Interface edits in a minibinder designed against thioredoxin

The target was bacterial thioredoxin: MSDKAVELNDDNFEESIKSGKVVLVDFWAEWCGPCKMLTPIIDELAKDFEGKAIISKVNVDNSPNIAQKYSIRSIPSILFFKDGNVEEQMVGVVPKEEITKTINDLM

The starting binder was: NYEEYKKEQLKGVEKFGKKEGKNSEKEIKQMLKDEKLAAEFFGLSEDETKEFMKDMEELLKEKLLNQ

Computed backbone of the complex, before any changes:
């Protein structure tokens, strides 16, 4: 899969969210139709924010403990981290413009 | 195809919902909106979308709104 977002899992999640950059985390799964609608948007954001913010994804089937830790009750869900803390959350399919504004506001 | 799409979506939502606890009414409305948009995006016919959405709504109601 030629996905531009950084894949996060148990091995690298904590390090990434504490990096000092704004970290977007897209929670998704292979079976999730709505999640696939966000994929091209997330890929564009990864290009737009390269070197500026970390655009990442977590597969909830592969990393269920991360999804549970942050109380992800539906997917897609997007969490915005700064310095290890959740600063914003978006639930469902959202426009790229709203995501971009939120990342810029948090930087 | 429609049957594979329906099977994967319903199964995944059911399995994930059992693990992650209750959803609010607002969250369920958002989930249903997104599922309809995705079905249309992936090319389900109007009749297929109606059937799929009926099954999805029943699943989400049973799963999360025991109130």

All structures and effects described here came from computational prediction, and none was confirmed by experiment.

1. Introducing Asp34His into the binder sharply lowered its predicted affinity for the target. In the starting design, which served as the baseline, Asp34 of the second helix lay against the target's Pro34, Gly92 and Val93 and hydrogen-bonded to the backbone of Val93. A short carboxylate is well suited to accepting a hydrogen bond from an exposed backbone amide, and the bulkier imidazole may have fitted neither the space nor the bonding geometry. The mutant could not be placed reliably on the target, so this explanation rested on the old contacts alone. Asp34 was retained.

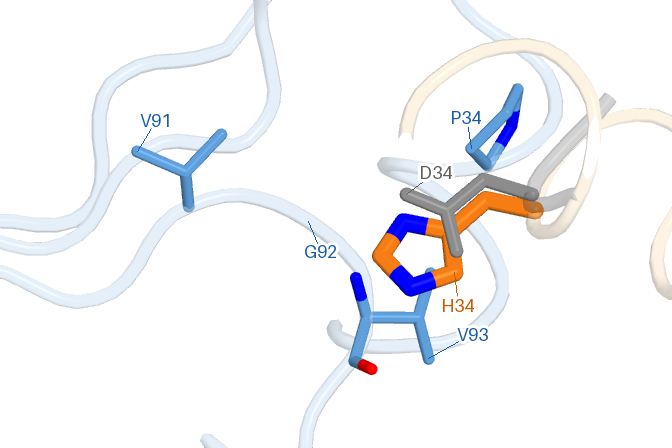
Asp34His, laid onto the earlier design's pose near target Pro34, Val91, Gly92 and Val93, with the old side chain in gray, the new one in orange and target residues in blue. Throughout, dashed lines are the polar contacts of just the one model drawn; the text follows the consensus of the predictions, so the two can differ.

2. Against the target, the mutant combining Gln9Arg and Glu35Lys was predicted to perform far worse than the baseline. Gln9, in the binder's first helix, had touched the target's Cys32 and hydrogen-bonded to the backbone of Gly33, while Glu35, in the second helix, had rested on the target's Pro34. The mutant had no dependable binding mode. A longer arginine might have overshot the backbone bond, or the added positive charge might have been unwelcome, but the two edits could not be separated. Neither was kept.

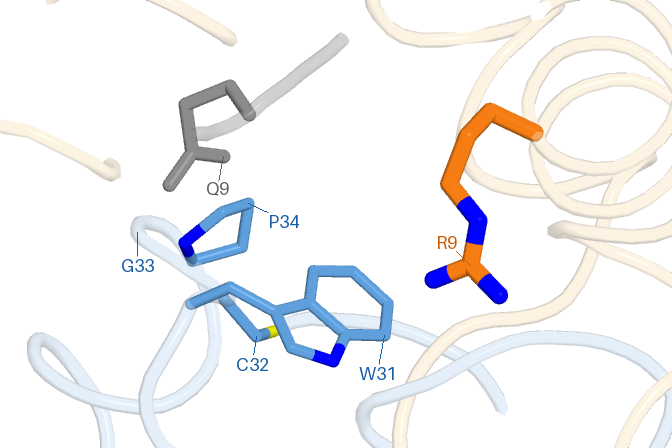
Gln9Arg, laid onto the earlier design's pose beside target Trp31, Cys32, Gly33 and Pro34.

3. Glu20Lys and Ala38Leu were examined together. Predicted binding was greatly diminished by the pair. Glu20, in the binder's first helix, had only grazed the target's Ala67, Gln68, Ile72 and Arg73, whereas Ala38, in the second, had sat against the target's Gly33, Pro34 and Met37. Where a methyl group already reaches the opposing surface, leucine may force the chains apart. Lysine at position 20 could also have been repelled by the target's Arg73. No reliable complex emerged to distinguish these possibilities, and both edits were dropped.

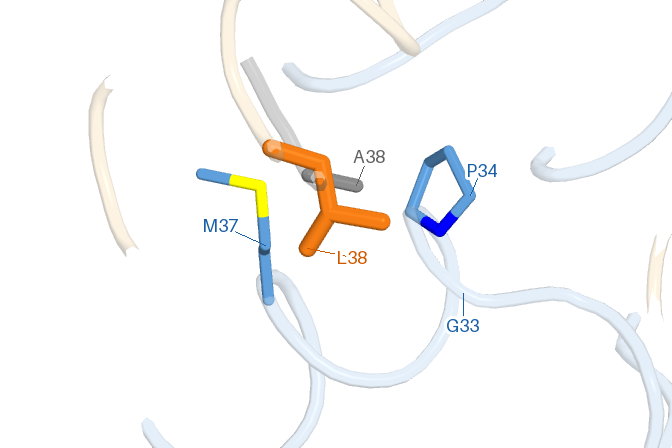
Ala38Leu with target Gly33, Pro34 and Met37.

4. Introducing Glu27Lys and Glu35Arg into the binder's second helix steeply lowered its predicted affinity. Glu27 had formed a salt bridge with the target's Arg73, and Glu35 had contacted the target's Pro34. Lysine at position 27 replaced an attractive charge pair with like charges, a plausible reason why the mutant found no well-defined position on the target. A contribution from Arg35 could not be excluded, however. The baseline was unchanged.

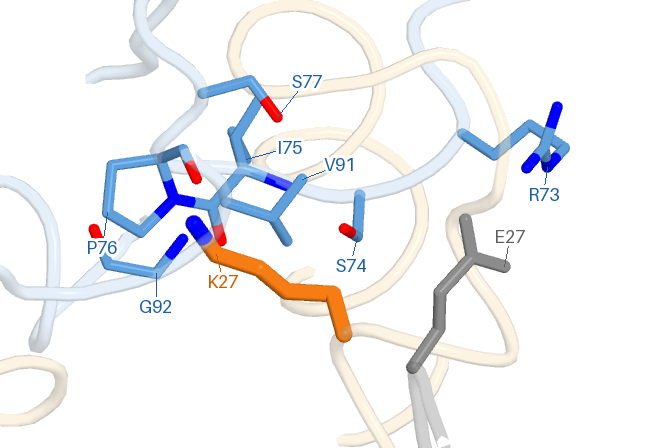
Glu27Lys, laid onto the earlier design's pose near target Arg73 to Ser77, Val91 and Gly92.

5. Against the target, the Glu8Tyr mutant was predicted to perform worse than the baseline. Glu8, in the binder's first helix, had leaned on the target's Trp31. Tyrosine preserved that contact and also reached the target's Glu30, so the contacts did not explain the decline. Placing an aromatic ring beside the tryptophan brought no predicted benefit here, and the edit was discarded.

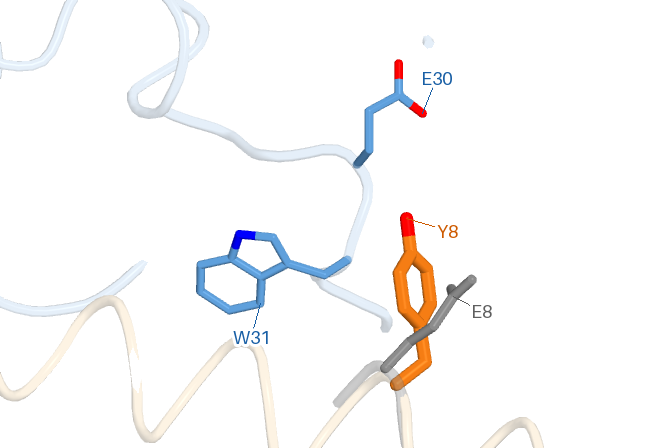
Glu8Tyr with target Glu30 and Trp31.

6. Lys15Arg was examined next. Predicted binding to the target was enhanced by it. Lys15, in the binder's first helix, had made no persistent contact with the target, whereas arginine formed a salt bridge with the target's Asp61. Since both side chains are positive, the gain probably reflected the longer reach of arginine and its flat guanidinium group, which pairs well with a carboxylate. This mutant became the baseline.

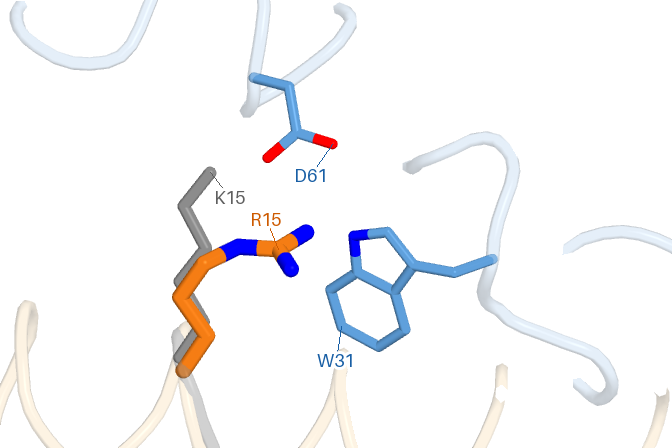
Lys15Arg with target Trp31 and Asp61.

7. Introducing Gly21Asn and Glu35Thr into the binder greatly lowered its predicted affinity. Gly21, in the loop between the binder's helices, had only brushed the target's Arg73, and Glu35 had lain against the target's Pro34. The mutant could not be docked with any certainty. Losing glycine may have restricted the loop, and the β-branched threonine may have weakened the second helix, but neither effect was isolated. Both edits were set aside.

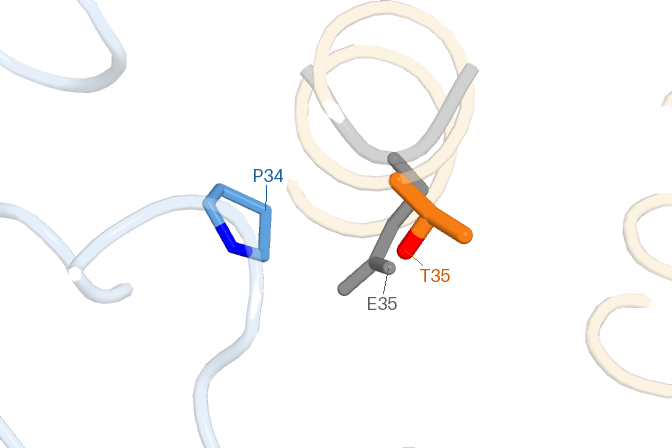
Glu35Thr with target Pro34.

8. Against the target, the Glu20Gln mutant was predicted to perform better than the baseline. The binder's Glu20 had made only marginal contact with the target's Gln68, Ile72 and Arg73. Glutamine settled against the target's Ala67 and Gln68 and hydrogen-bonded to the backbones of Ala67 and Ile72. The two side chains are almost the same size, but an amide can donate hydrogen bonds to backbone carbonyls and a charged carboxylate cannot, which probably accounted for the gain. Gln20 joined Arg15 in the baseline.

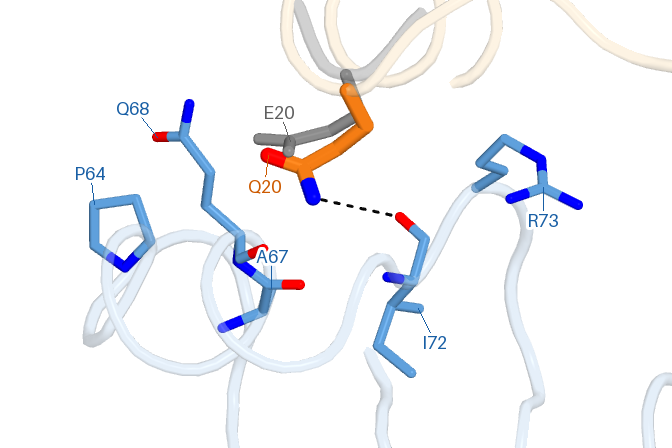
Glu20Gln with target Pro64, Ala67, Gln68, Ile72 and Arg73.

9. Asn23Ala was examined in the binder's loop. Predicted binding was diminished by it. Asn23 had hydrogen-bonded to the backbone of the target's Arg73, whereas alanine made no lasting contact. The salt bridge from binder Glu27 to that arginine also disappeared, and a new backbone hydrogen bond between binder Gln20 and Arg73 apparently did not compensate. Asparagine may therefore have helped position the target's loop for the salt bridge as well as bonding to it directly. It was retained.

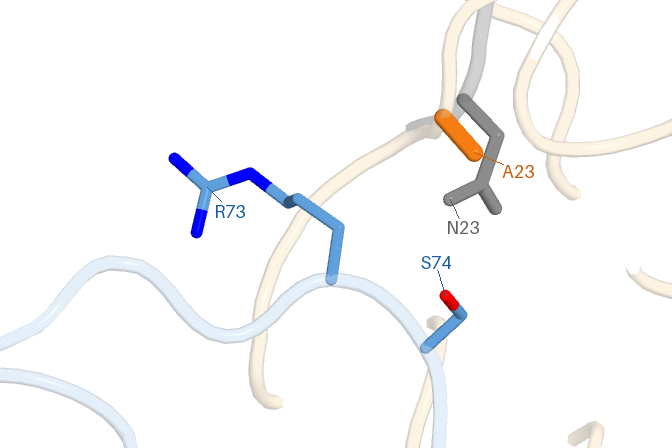
Asn23Ala with target Arg73 and Ser74.

10. Introducing Phe16Tyr into the binder left its predicted affinity about the same. Phe16, in the first helix, had nestled among the target's Trp31, Val60, Ile72, Arg73, Ser74 and Ile75, a largely hydrophobic site suited to an aromatic ring. Tyrosine kept these contacts and added a hydrogen bond to the backbone of Ile72. However, binder Gln20 lost its hydrogen bond to the target's Ala67 and its contact with Ala67 and Gln68. The gain and the losses may have cancelled, and Phe16 stayed.

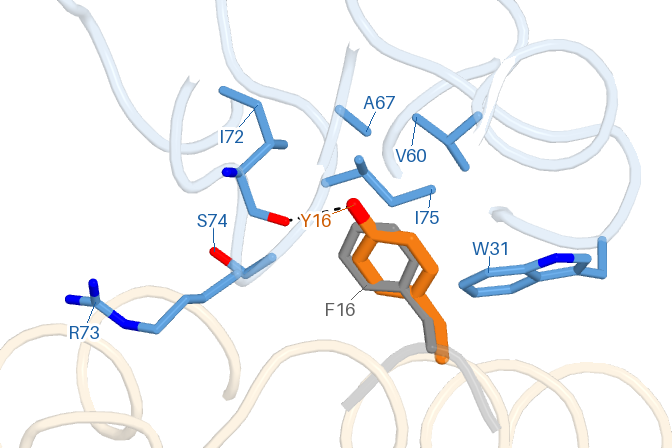
Phe16Tyr with target Trp31, Val60, Ala67 and Ile72 to Ile75.

11. Against the target, the mutant combining Gln30Asn and Glu35His was predicted to perform far worse than the baseline. Gln30, in the binder's second helix, had lightly touched the target's Val91 and Gly92, and the shorter asparagine no longer did. His35 contacted the target's Pro34, as glutamate had. Farther away, binder Gln20 shifted from the target's Ala67 toward Ile72 and Arg73 and lost both its hydrogen bonds to the target backbone. That loss may have mattered more than the local changes, although which edit caused it was unclear. The pair was not adopted.

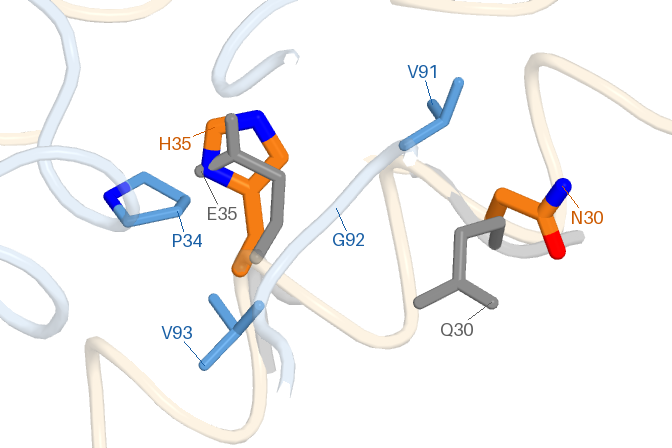
Glu35His and Gln30Asn with target Pro34, Val91, Gly92 and Val93.

12. Arg15Phe was then examined. Predicted binding was severely diminished by it. The binder's Arg15 had been paired with the target's Asp61, and phenylalanine, which cannot form a salt bridge, left the mutant without a trustworthy placement. The earlier Lys15 had supported a modelled complex without a steady bridge, so the loss of that bond was probably not the whole cause. A rigid hydrophobic ring may itself have been a poor match for this acidic spot. Arg15 was kept.

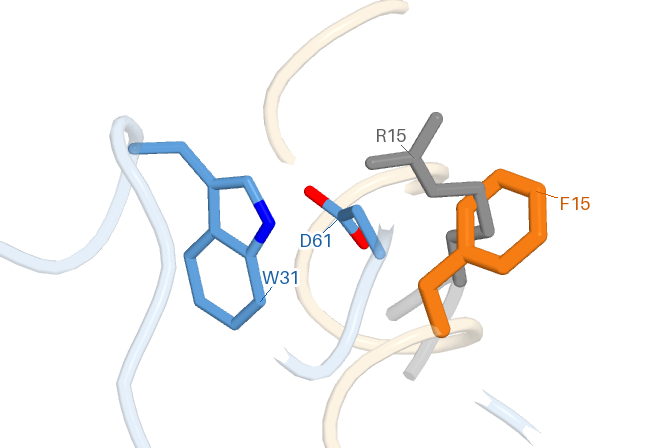
Arg15Phe, laid onto the earlier design's pose near target Trp31 and Asp61.

13. Introducing Glu35Leu and Leu37Lys into the binder's second helix kept its predicted affinity roughly level. Leu35 still met the target's Pro34, and Lys37 still met the target's Met37, presumably through the hydrocarbon part of its side chain. Binder Val13 gained contact with the target's Trp31, while binder Gln9 and Phe42 lost contact with the target's Cys32 and Gly33, respectively. Both edited positions seemed to tolerate a change in polarity, although opposing effects could have masked each other. The baseline was not replaced.

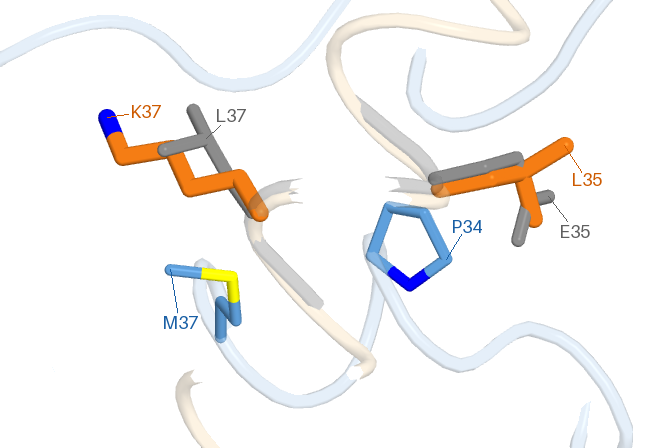
Glu35Leu and Leu37Lys with target Pro34 and Met37.

14. Against the target, the Asp34Leu mutant was predicted to perform worse than the baseline. Leucine preserved the contacts of binder Asp34 with the target's Pro34, Gly92 and Val93, but could not hydrogen-bond to the Val93 backbone. Binder Ala38 also lost touch with the target's Gly33. Together with the larger decline for histidine, this suggested that the site favored a compact hydrogen-bond acceptor over additional bulk. Asp34 remained.

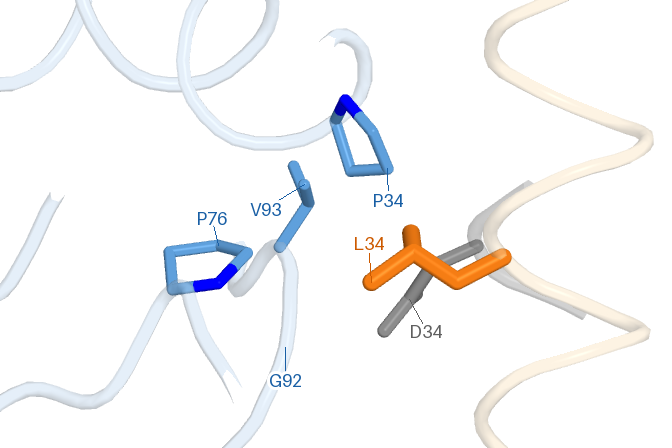
Asp34Leu with target Pro34, Pro76, Gly92 and Val93.

15. Arg15Tyr and Glu35Ile were examined together. Predicted binding was strongly diminished by them. Tyr15 exchanged the salt bridge to the target's Asp61 for contact with its Trp31 and Val60 and a hydrogen bond to the Val60 backbone, while Ile35 only skimmed the target's Pro34. Binder Glu8 gained a salt bridge to the target's Lys36, and binder Lys11 and Gln30 reached the target's Trp31 and Val91, respectively. However, binder Gln9 lost its hold on the target's Cys32 and Gly33, and binder Phe16 parted from Val60. The first helix appeared to have shifted unfavorably. This agreed with the poor result for Phe15, although Ile35 may have contributed, and neither edit was kept.

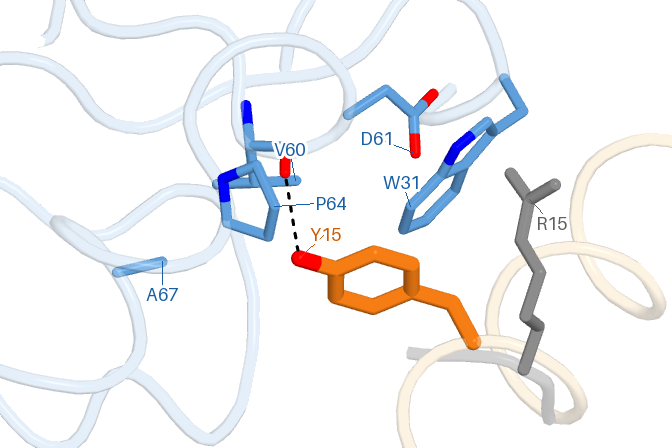
Arg15Tyr with target Trp31, Val60, Asp61, Pro64 and Ala67.

16. Introducing Glu8Arg and Glu35His into the binder raised its predicted affinity. Arg8 lay against the target's Trp31 and His35 against its Pro34, as the glutamates had. Binder Gln9 gave up contact with the target's Cys32 and gained a hydrogen bond to the Trp31 backbone. That bond may have helped, as may a cation–π interaction between arginine and the tryptophan, but neither edit was tested alone. Because His35 also appeared in mutant 11, that earlier decline probably involved Asn30, unless Arg8 was offsetting a cost of histidine here. Both edits entered the baseline.

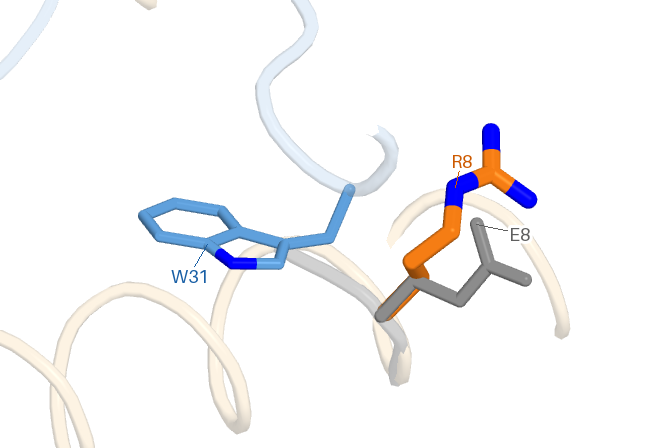
Glu8Arg with target Trp31.

Mutant 16 was the best design overall. It carried Glu8Arg, Lys15Arg, Glu20Gln and Glu35His, had a confidently modelled interface, and was predicted to bind far better than the starting design. Its sequence was: NYEEYKKRQLKGVERFGKKQGKNSEKEIKQMLKDHKLAAEFFGLSEDETKEFMKDMEELLKEKLLNQ

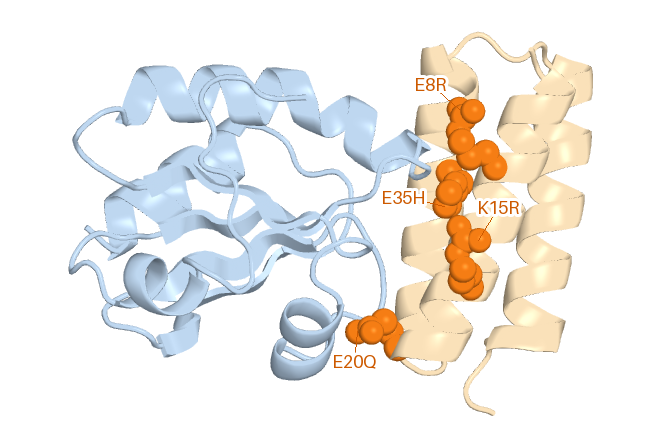
The final complex, with the target in pale blue, the binder in pale orange and the side chains that differ from the start as orange spheres.

Overall, the predictions favored a binder that combined an aromatic anchor with hydrogen bonds to the target's exposed backbone. The anchor was phenylalanine, or equally tyrosine, at binder position 16, amid the target's Trp31, Val60 and Ile72 to Ile75. The backbone bonds came from binder Gln9 to target Trp31 and Gly33, Gln20 to Ala67 and Ile72, Asn23 to Arg73, and Asp34 to Val93. Single edits supported an amide at positions 20 and 23 and a small carboxylate at 34. Arginine was preferred at binder position 15, although its bridge to the target's Asp61 was not among the final model's main contacts, and Glu27 supplied a complementary charge for the target's Arg73.

Along the second helix, binder Met31 covered the target's Ser74, while Leu37, Ala38, Phe41 and Phe42 covered the target surface from Gly33 to Met37. Arg8 and His35 were favored as a pair. The predictions argued against aromatic rings at binder positions 8 and 15, larger side chains at 34, and alanine at 23. With less certainty, because these edits came in pairs, they also disfavored arginine at 9, lysine at 20 or 27, replacing Gly21, shortening Gln30, enlarging Ala38, and lysine, arginine or β-branched residues at 35.